Redesigning a helical minibinder against a mussel neurotrypsin-like protein

The binder covers a surface of neurotrypsin-like isoform X2, from Dreissena polymorpha, that has two parts. One is a largely hydrophobic helix near the start of the target chain, with acidic residues at its far end. The other is a group of loops bearing aromatic and polar side chains. The binder, 65 residues long, lays two helices across both.

The target sequence, possibly one domain of the full protein, is: MKIFSDIIMADLADNCVAKGNIRLCNGSNSSSGRVEVLINGQWGTVCDDSWNEACAQVTCRMFGFTNGSGVSQAYFGPGFGQILMDDTLCSGNETSLFDVTYTSTHNCNHQEDSGVNCFDN

The starting binder is: NPMLRMYQNLFKELDALEQKLKAQLQQALADEDEPLAMKLYMQVKTVRMMMRMTFARIQEIKRQQ

In silico complex, binder last:
């Protein structure tokens, strides 16, 4: 049963590159994609309200890039499940997206999923 | 635009259905009911495809505005 479950759940997953509790999904390469976060055992997306260049830079540094730019309106396609972060208040100096002020109370839907394009200067 | 609103509502309904079917799939897997799990898996795939197609239509309409 475990192997059968693993095969089904893997087939349902988008193409994601994960680093711990954060991942980029459905990007054109390993340096881009829809931003998803793992909170309380659940992967979910980040609403694009207040998603900006500072949030993208923080996110991209978590993956080992020096810089990045943000995209909105589900540029990399809609995600599924919960939207776990909204109104992320990024200064740009945070070491993790999990260190920014955000809310989990929102009126977003998956047409508003955030993404990034990461790059090195 | 009533056409845009119609597709946006359809997207939300499909998202709700996807979440319900995925929860049922997770339960079927926990119950070790492989025939039911396979059926639900195919349904989840179909609904996700419909959501992606509906989303593409929404984006096309927005570009025309």

Every structure and every effect on binding described here comes from computer prediction, not from experiment. Each trial adds mutations to the current lead, the best design so far, and is compared with it. Target residues are always labelled as such, and all others belong to the binder.

In trial 1, E18D+Q59R comes out ahead in the prediction. Q59, on the second helix, only grazes target Q73, whereas the longer arginine hydrogen bonds to the backbone of target A74 and Y75. Arginine is a good donor for exposed loop carbonyls, which makes it the likelier source of the gain. On the first helix, shortening E18 to aspartate loosens its contact with target F80. Both mutations are carried forward in the new lead.

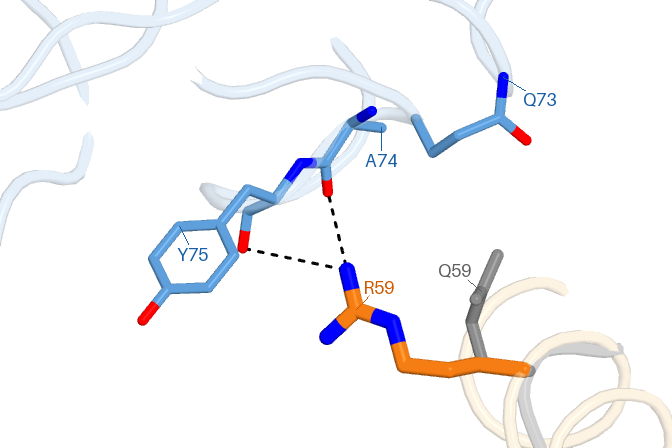
Q59R beside target Q73, A74 and Y75, with the old side chain in gray, the new one in orange and target residues in blue. In every panel, a dashed line is a polar contact in that particular model; some don't hold up in repeat predictions, and the text doesn't count them.

Trial 2, F11L+Y41F+F55L, is predicted to be very damaging. F11 rests against target P78, H110 and Q111, and leucine keeps only the last of these. L55 still reaches the loops, and F41 keeps its place on the target helix but cannot hydrogen bond to target D11. R59 also loses its bond to target A74. The loops may prefer broad aromatic rings to leucine, though no single mutation can be blamed.

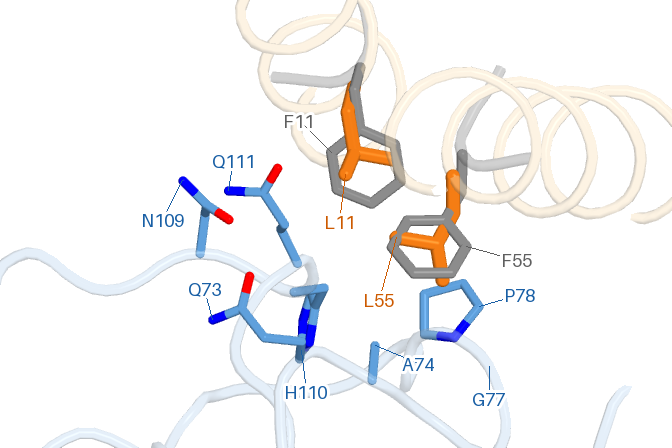
F55L and F11L among target A74, G77, P78, H110 and Q111.

K22F+M38Y+R57M, in trial 3, is predicted to be advantageous. K22 makes little contact with target M9, while phenylalanine settles against it, a favorable pairing of ring and methionine. Y38 takes over the contact of M38 with target F4, and position 57 has no lasting target contact before or after. L29 also gains target I8, while R48 loses a backbone hydrogen bond to target L12. Better coverage of the hydrophobic helix plausibly explains the gain, and all three mutations join the current lead.

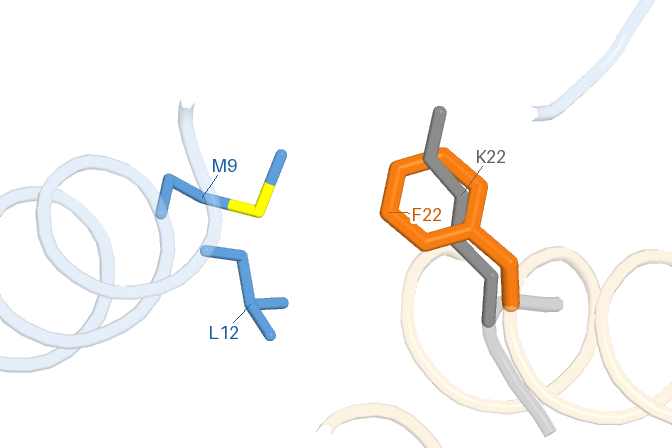
K22F next to target M9 and L12.

Trial 4 restores two starting residues with F22K+R59Q and comes out behind in the prediction. The packing against target M9 fades, and the hydrogen bonds to target A74 and Y75 disappear, although R48 regains its bond to target L12. This supports the value of F22 and R59 as a pair without separating their shares.

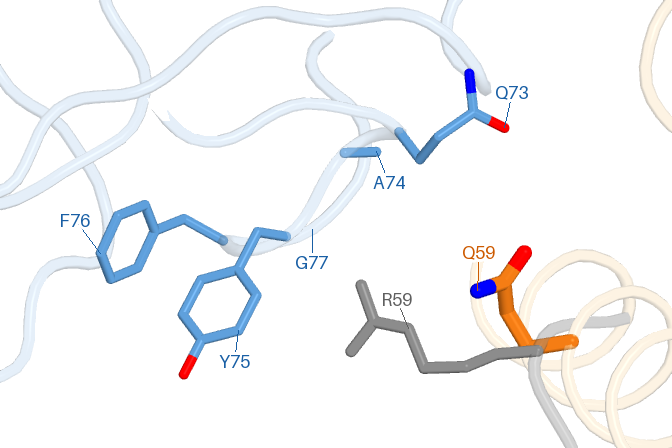
R59Q alongside the target loop from Q73 to G77.

In trial 5, Y38N+M51E+R52Y is predicted to be severely harmful. The small, polar N38 all but leaves target F4. E51 still meets target F80 but brings a charge to a ring that methionine covered before. Y52 lies against target P78 and F80, at the cost of the salt bridge between R52 and target D14. With L29 and A37 also losing contacts on the target helix, the damage may come from several places.

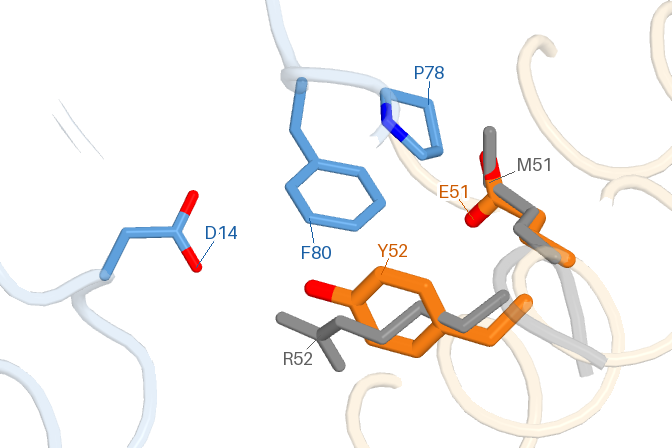
R52Y and M51E near target D14, P78 and F80.

D18A+F22V+K45I falls far behind in the prediction for trial 6. Isoleucine cannot replace the salt bridge from K45 to target D11, and it only brushes target L12, which the lysine lay against. Valine appears too short to reach target M9, and alanine gives up the light contact of D18 with target F80 and G81. Hydrophobic character seems of little use where reach or charge is lost.

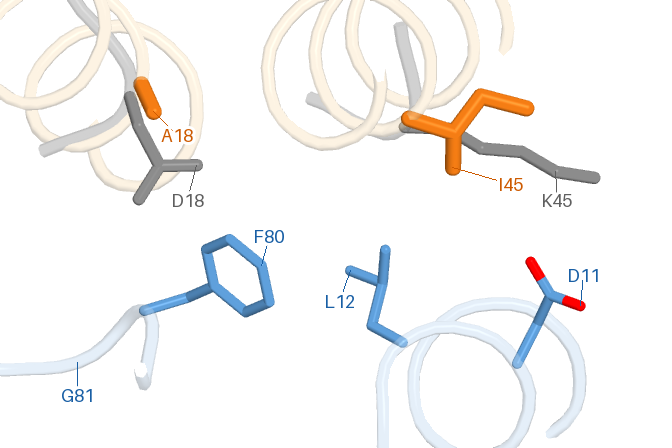
K45I and D18A with target D11, L12, F80 and G81.

Trial 7 makes F11V+R52Q+F55R, with a very damaging predicted result. The binder can no longer be placed reliably on the target, so the new contacts are unknown. In the current lead, F11 and F55 both touch target P78 and Q111, and R52 pairs with target D14. Removing both rings and that charge together probably leaves too little grip on the loops.

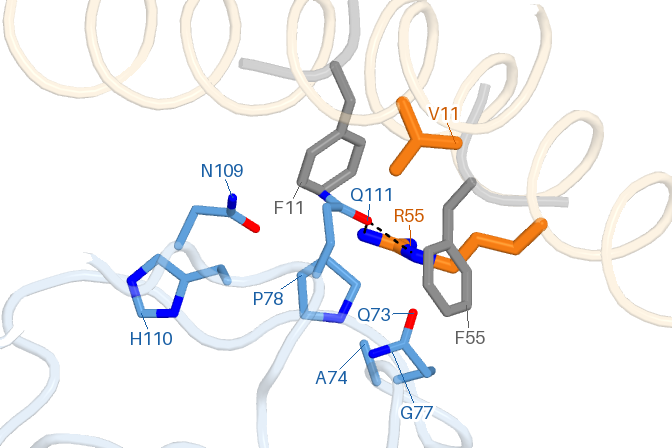
F55R and F11V, shown with target A74, P78, H110 and Q111.

For trial 8, D15P+R48N+I58D is predicted to be highly harmful, again with no trustworthy model of the complex. R48 had lain against target F80, while D15 and I58 only skimmed target H110 and Q111, respectively. Proline inside the first helix and aspartate in place of a hydrophobic residue in the second could disturb the binder's own fold, but this is an inference from general chemistry.

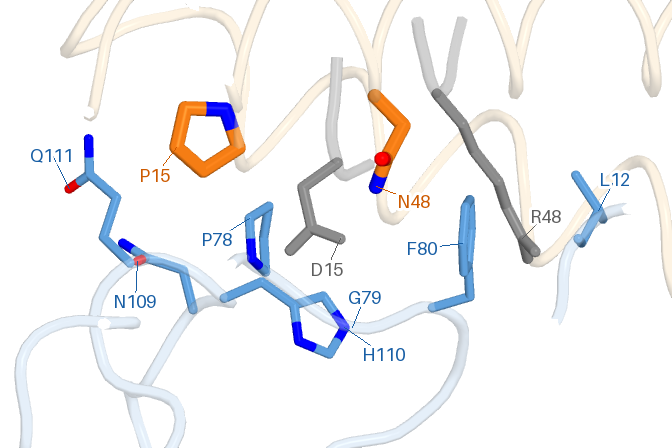
R48N and D15P, shown with target L12, P78, F80 and H110.

E34R+Y41T+K45R, in trial 9, is predicted to be tolerated, leaving the current lead in place. R45 preserves both the salt bridge to target D11 and the contact with target L12, so either long basic side chain seems to serve. T41 keeps target I8 and L12 but loses target D11. R34 stays against target F4 while letting go of target M1. Those lost contacts appear dispensable in this combination.

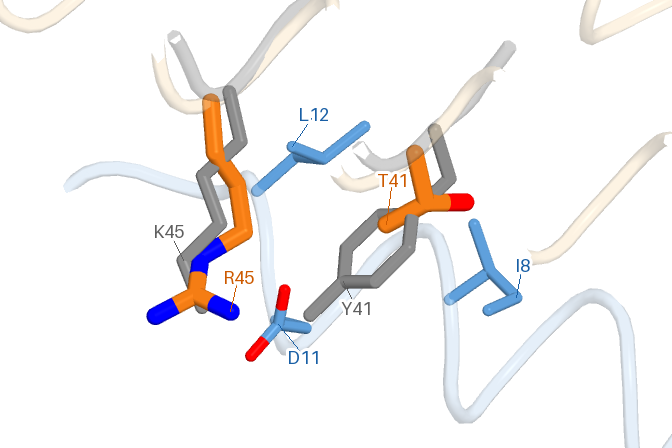
Y41T and K45R facing target I8, D11 and L12.

Trial 10, Q8N+D18L, comes out far behind in the prediction. N8 turns a faint contact with target Q111 into a hydrogen bond, and L18 presses against target F80, which D18 only brushed. Elsewhere, R48 gains a salt bridge to target D14, but M51 loses target F80, L29 loses target I8 and A37 loses target F4. Leucine may shift the binder's seating, although these mixed changes do not clearly explain so large a drop.

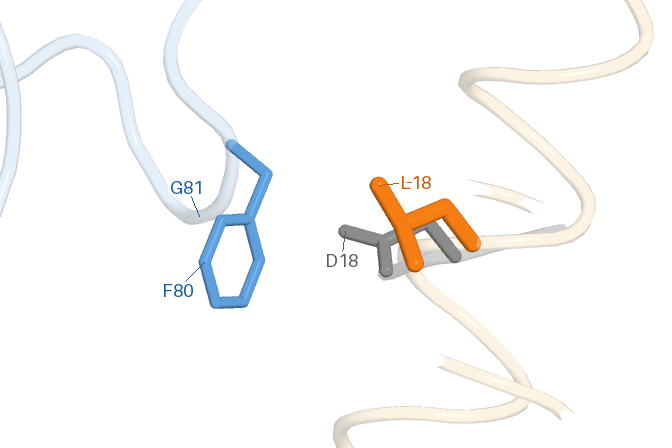
D18L beside target F80 and G81.

The prediction for trial 11 finds F22Y+Q26A harmless. Tyrosine covers target M9 as phenylalanine does, consistent with a site that favors an aromatic ring and has room for a hydroxyl. Alanine removes only a marginal contact between Q26 and target Q42. With no gain, neither mutation is kept.

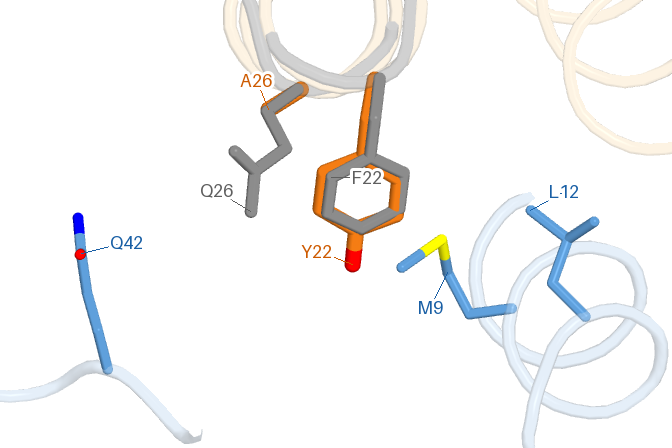
F22Y and Q26A near target M9, L12 and Q42.

In trial 12, Q8N+F11Y+L29F is predicted to be harmful. N8 again hydrogen bonds to target Q111, but Y11 loses the packing of F11 against target P78 and H110. L29 spans target F4, S5, I8 and M9, and the bulkier phenylalanine misses target F4. R59 also drops its bond to target Y75. Both larger side chains seem to fit less well than those they replace.

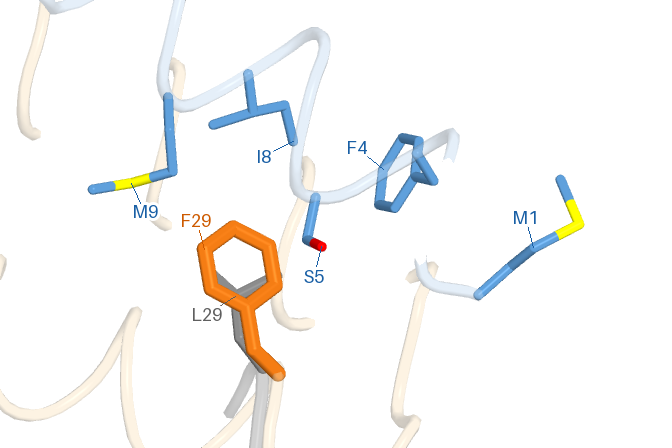
L29F against target M1, F4, S5, I8 and M9.

D15E+L29M+R48S is predicted to be very damaging in trial 13. The longer E15 reaches target N109 and hydrogen bonds to the backbone of target H110, which D15 only grazed. M29, however, loses target F4 and I8. S48 still touches target F80, but M51 and R52 no longer do. Thinner packing at both hydrophobic sites probably outweighs the added bond.

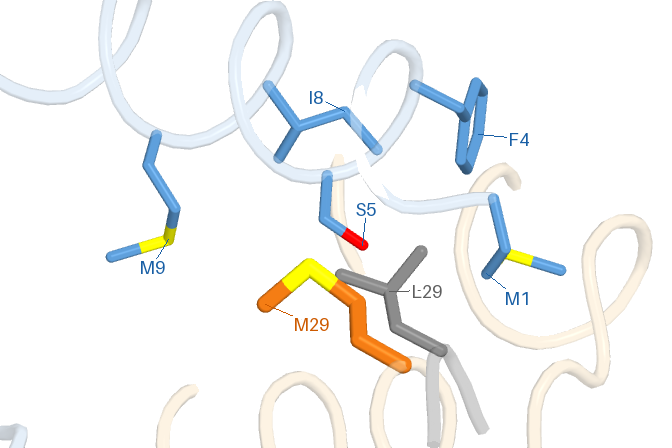
L29M with target M1, F4, S5, I8 and M9.

Trial 14 combines F11Y+L29D and ends up behind in the prediction. Aspartate hydrogen bonds to target S5, but it abandons target F4 and I8 and puts a charge on a nonpolar patch. Y11 makes only glancing contact with the loops, and R59 loses its bonds to target A74 and Y75. Tyrosine at position 11 has now twice accompanied a looser hold there, suggesting that the hydroxyl is hard to accommodate.

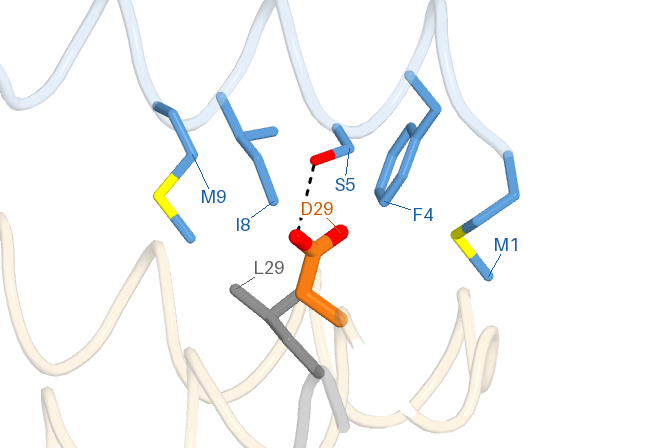
L29D beside target M1, F4, S5, I8 and M9.

In trial 15, Q26L+V47T+R63K is predicted to be harmless, and the current lead stands. L26 trades the slight contact of glutamine with target Q42 for packing against target M9, which F22 and L29 already cover, so it may add little. Positions 47 and 63 make no persistent target contact with either side chain.

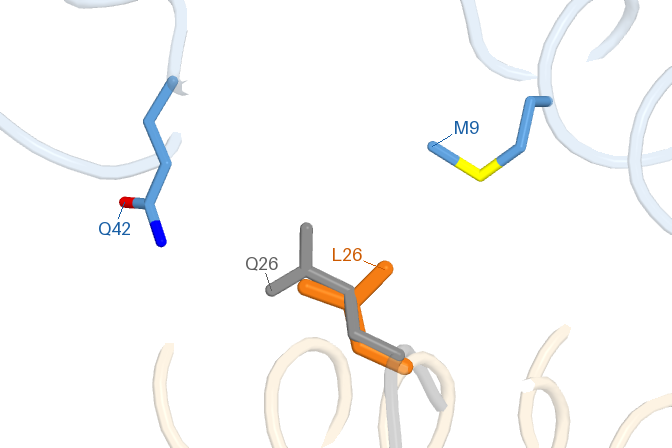
Q26L near target M9 and Q42.

D18N+D33K+R48M, in trial 16, comes out well behind in the prediction, by a large margin. N18 remains at the fringe of target F80, and K33, in the binder's loop, at the fringe of target M1. M48 keeps target F80 and adds target L12. Meanwhile L29 loses target I8 and M9, and Q19 loses a backbone hydrogen bond to target G81. The mutated residues' own contacts do not explain the drop. Their changed charges may matter, including the loss of R48 near the acidic end of the target helix.

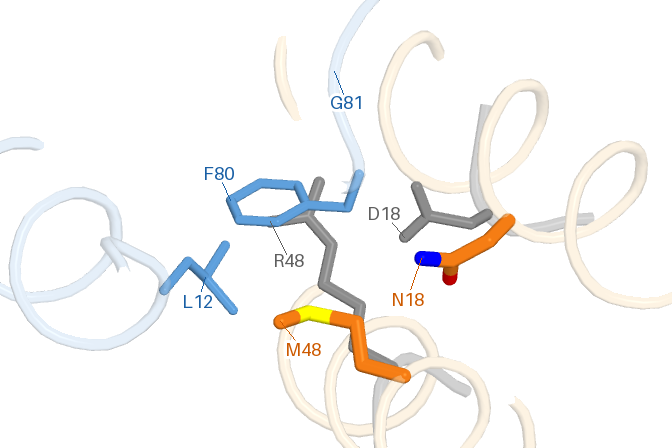
R48M and D18N around target L12, F80 and G81.

Trial 17, E32Q+Y41F, is predicted to be tolerated and is not carried forward. Q32 touches target M1 as glutamate does. F41 retains the packing against target I8, D11 and L12 without the hydrogen bond to target D11. That bond therefore looks optional, which points to F11L, F55L or both as the likelier cause of the loss in trial 2.

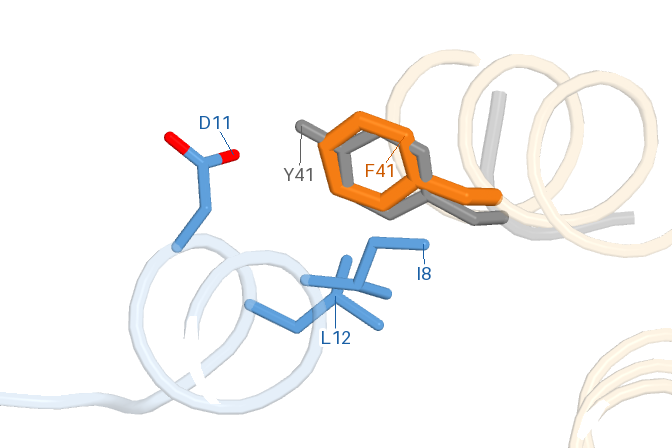
Y41F over target I8, D11 and L12.

The best design overall is the lead from trial 3, carrying E18D+K22F+M38Y+R57M+Q59R. It comes out far ahead of the starting binder in the prediction, with a confidently modelled interface.

Its sequence is: NPMLRMYQNLFKELDALDQKLFAQLQQALADEDEPLAYKLYMQVKTVRMMMRMTFAMIREIKRQQ

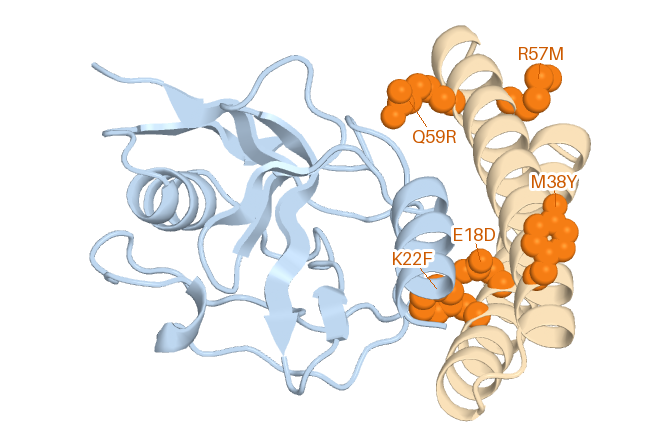
The whole final complex, with the target in pale blue, the binder in pale orange and side chains that differ from the start as orange spheres.

Along the target helix, the predictions favor close hydrophobic coverage: leucine at binder position 29 across target F4, I8 and M9, an aromatic ring at 22 over target M9, and a large side chain such as tyrosine at 38 beside target F4. At the acidic end, they favor lysine or arginine at 45 for target D11 and arginine at 52 for target D14. On the loops, they favor phenylalanine at 11 and 55 against target P78 and Q111, R48 and M51 around target F80, and arginine at 59 for the backbone of target A74 and Y75.

Positions 26, 32, 34, 41, 47 and 63 accept the substitutions tried. The predictions argue against shrinking the aromatic residues at 11, 22, 38 and 55, removing the positive charges at 45, 48 and 52, or replacing F11, L29 or D18, though the contacts leave the role of D18 unclear. Because mutations come in groups, these preferences are inferences, but in these models an extra hydrogen bond does not make up for lost hydrophobic packing.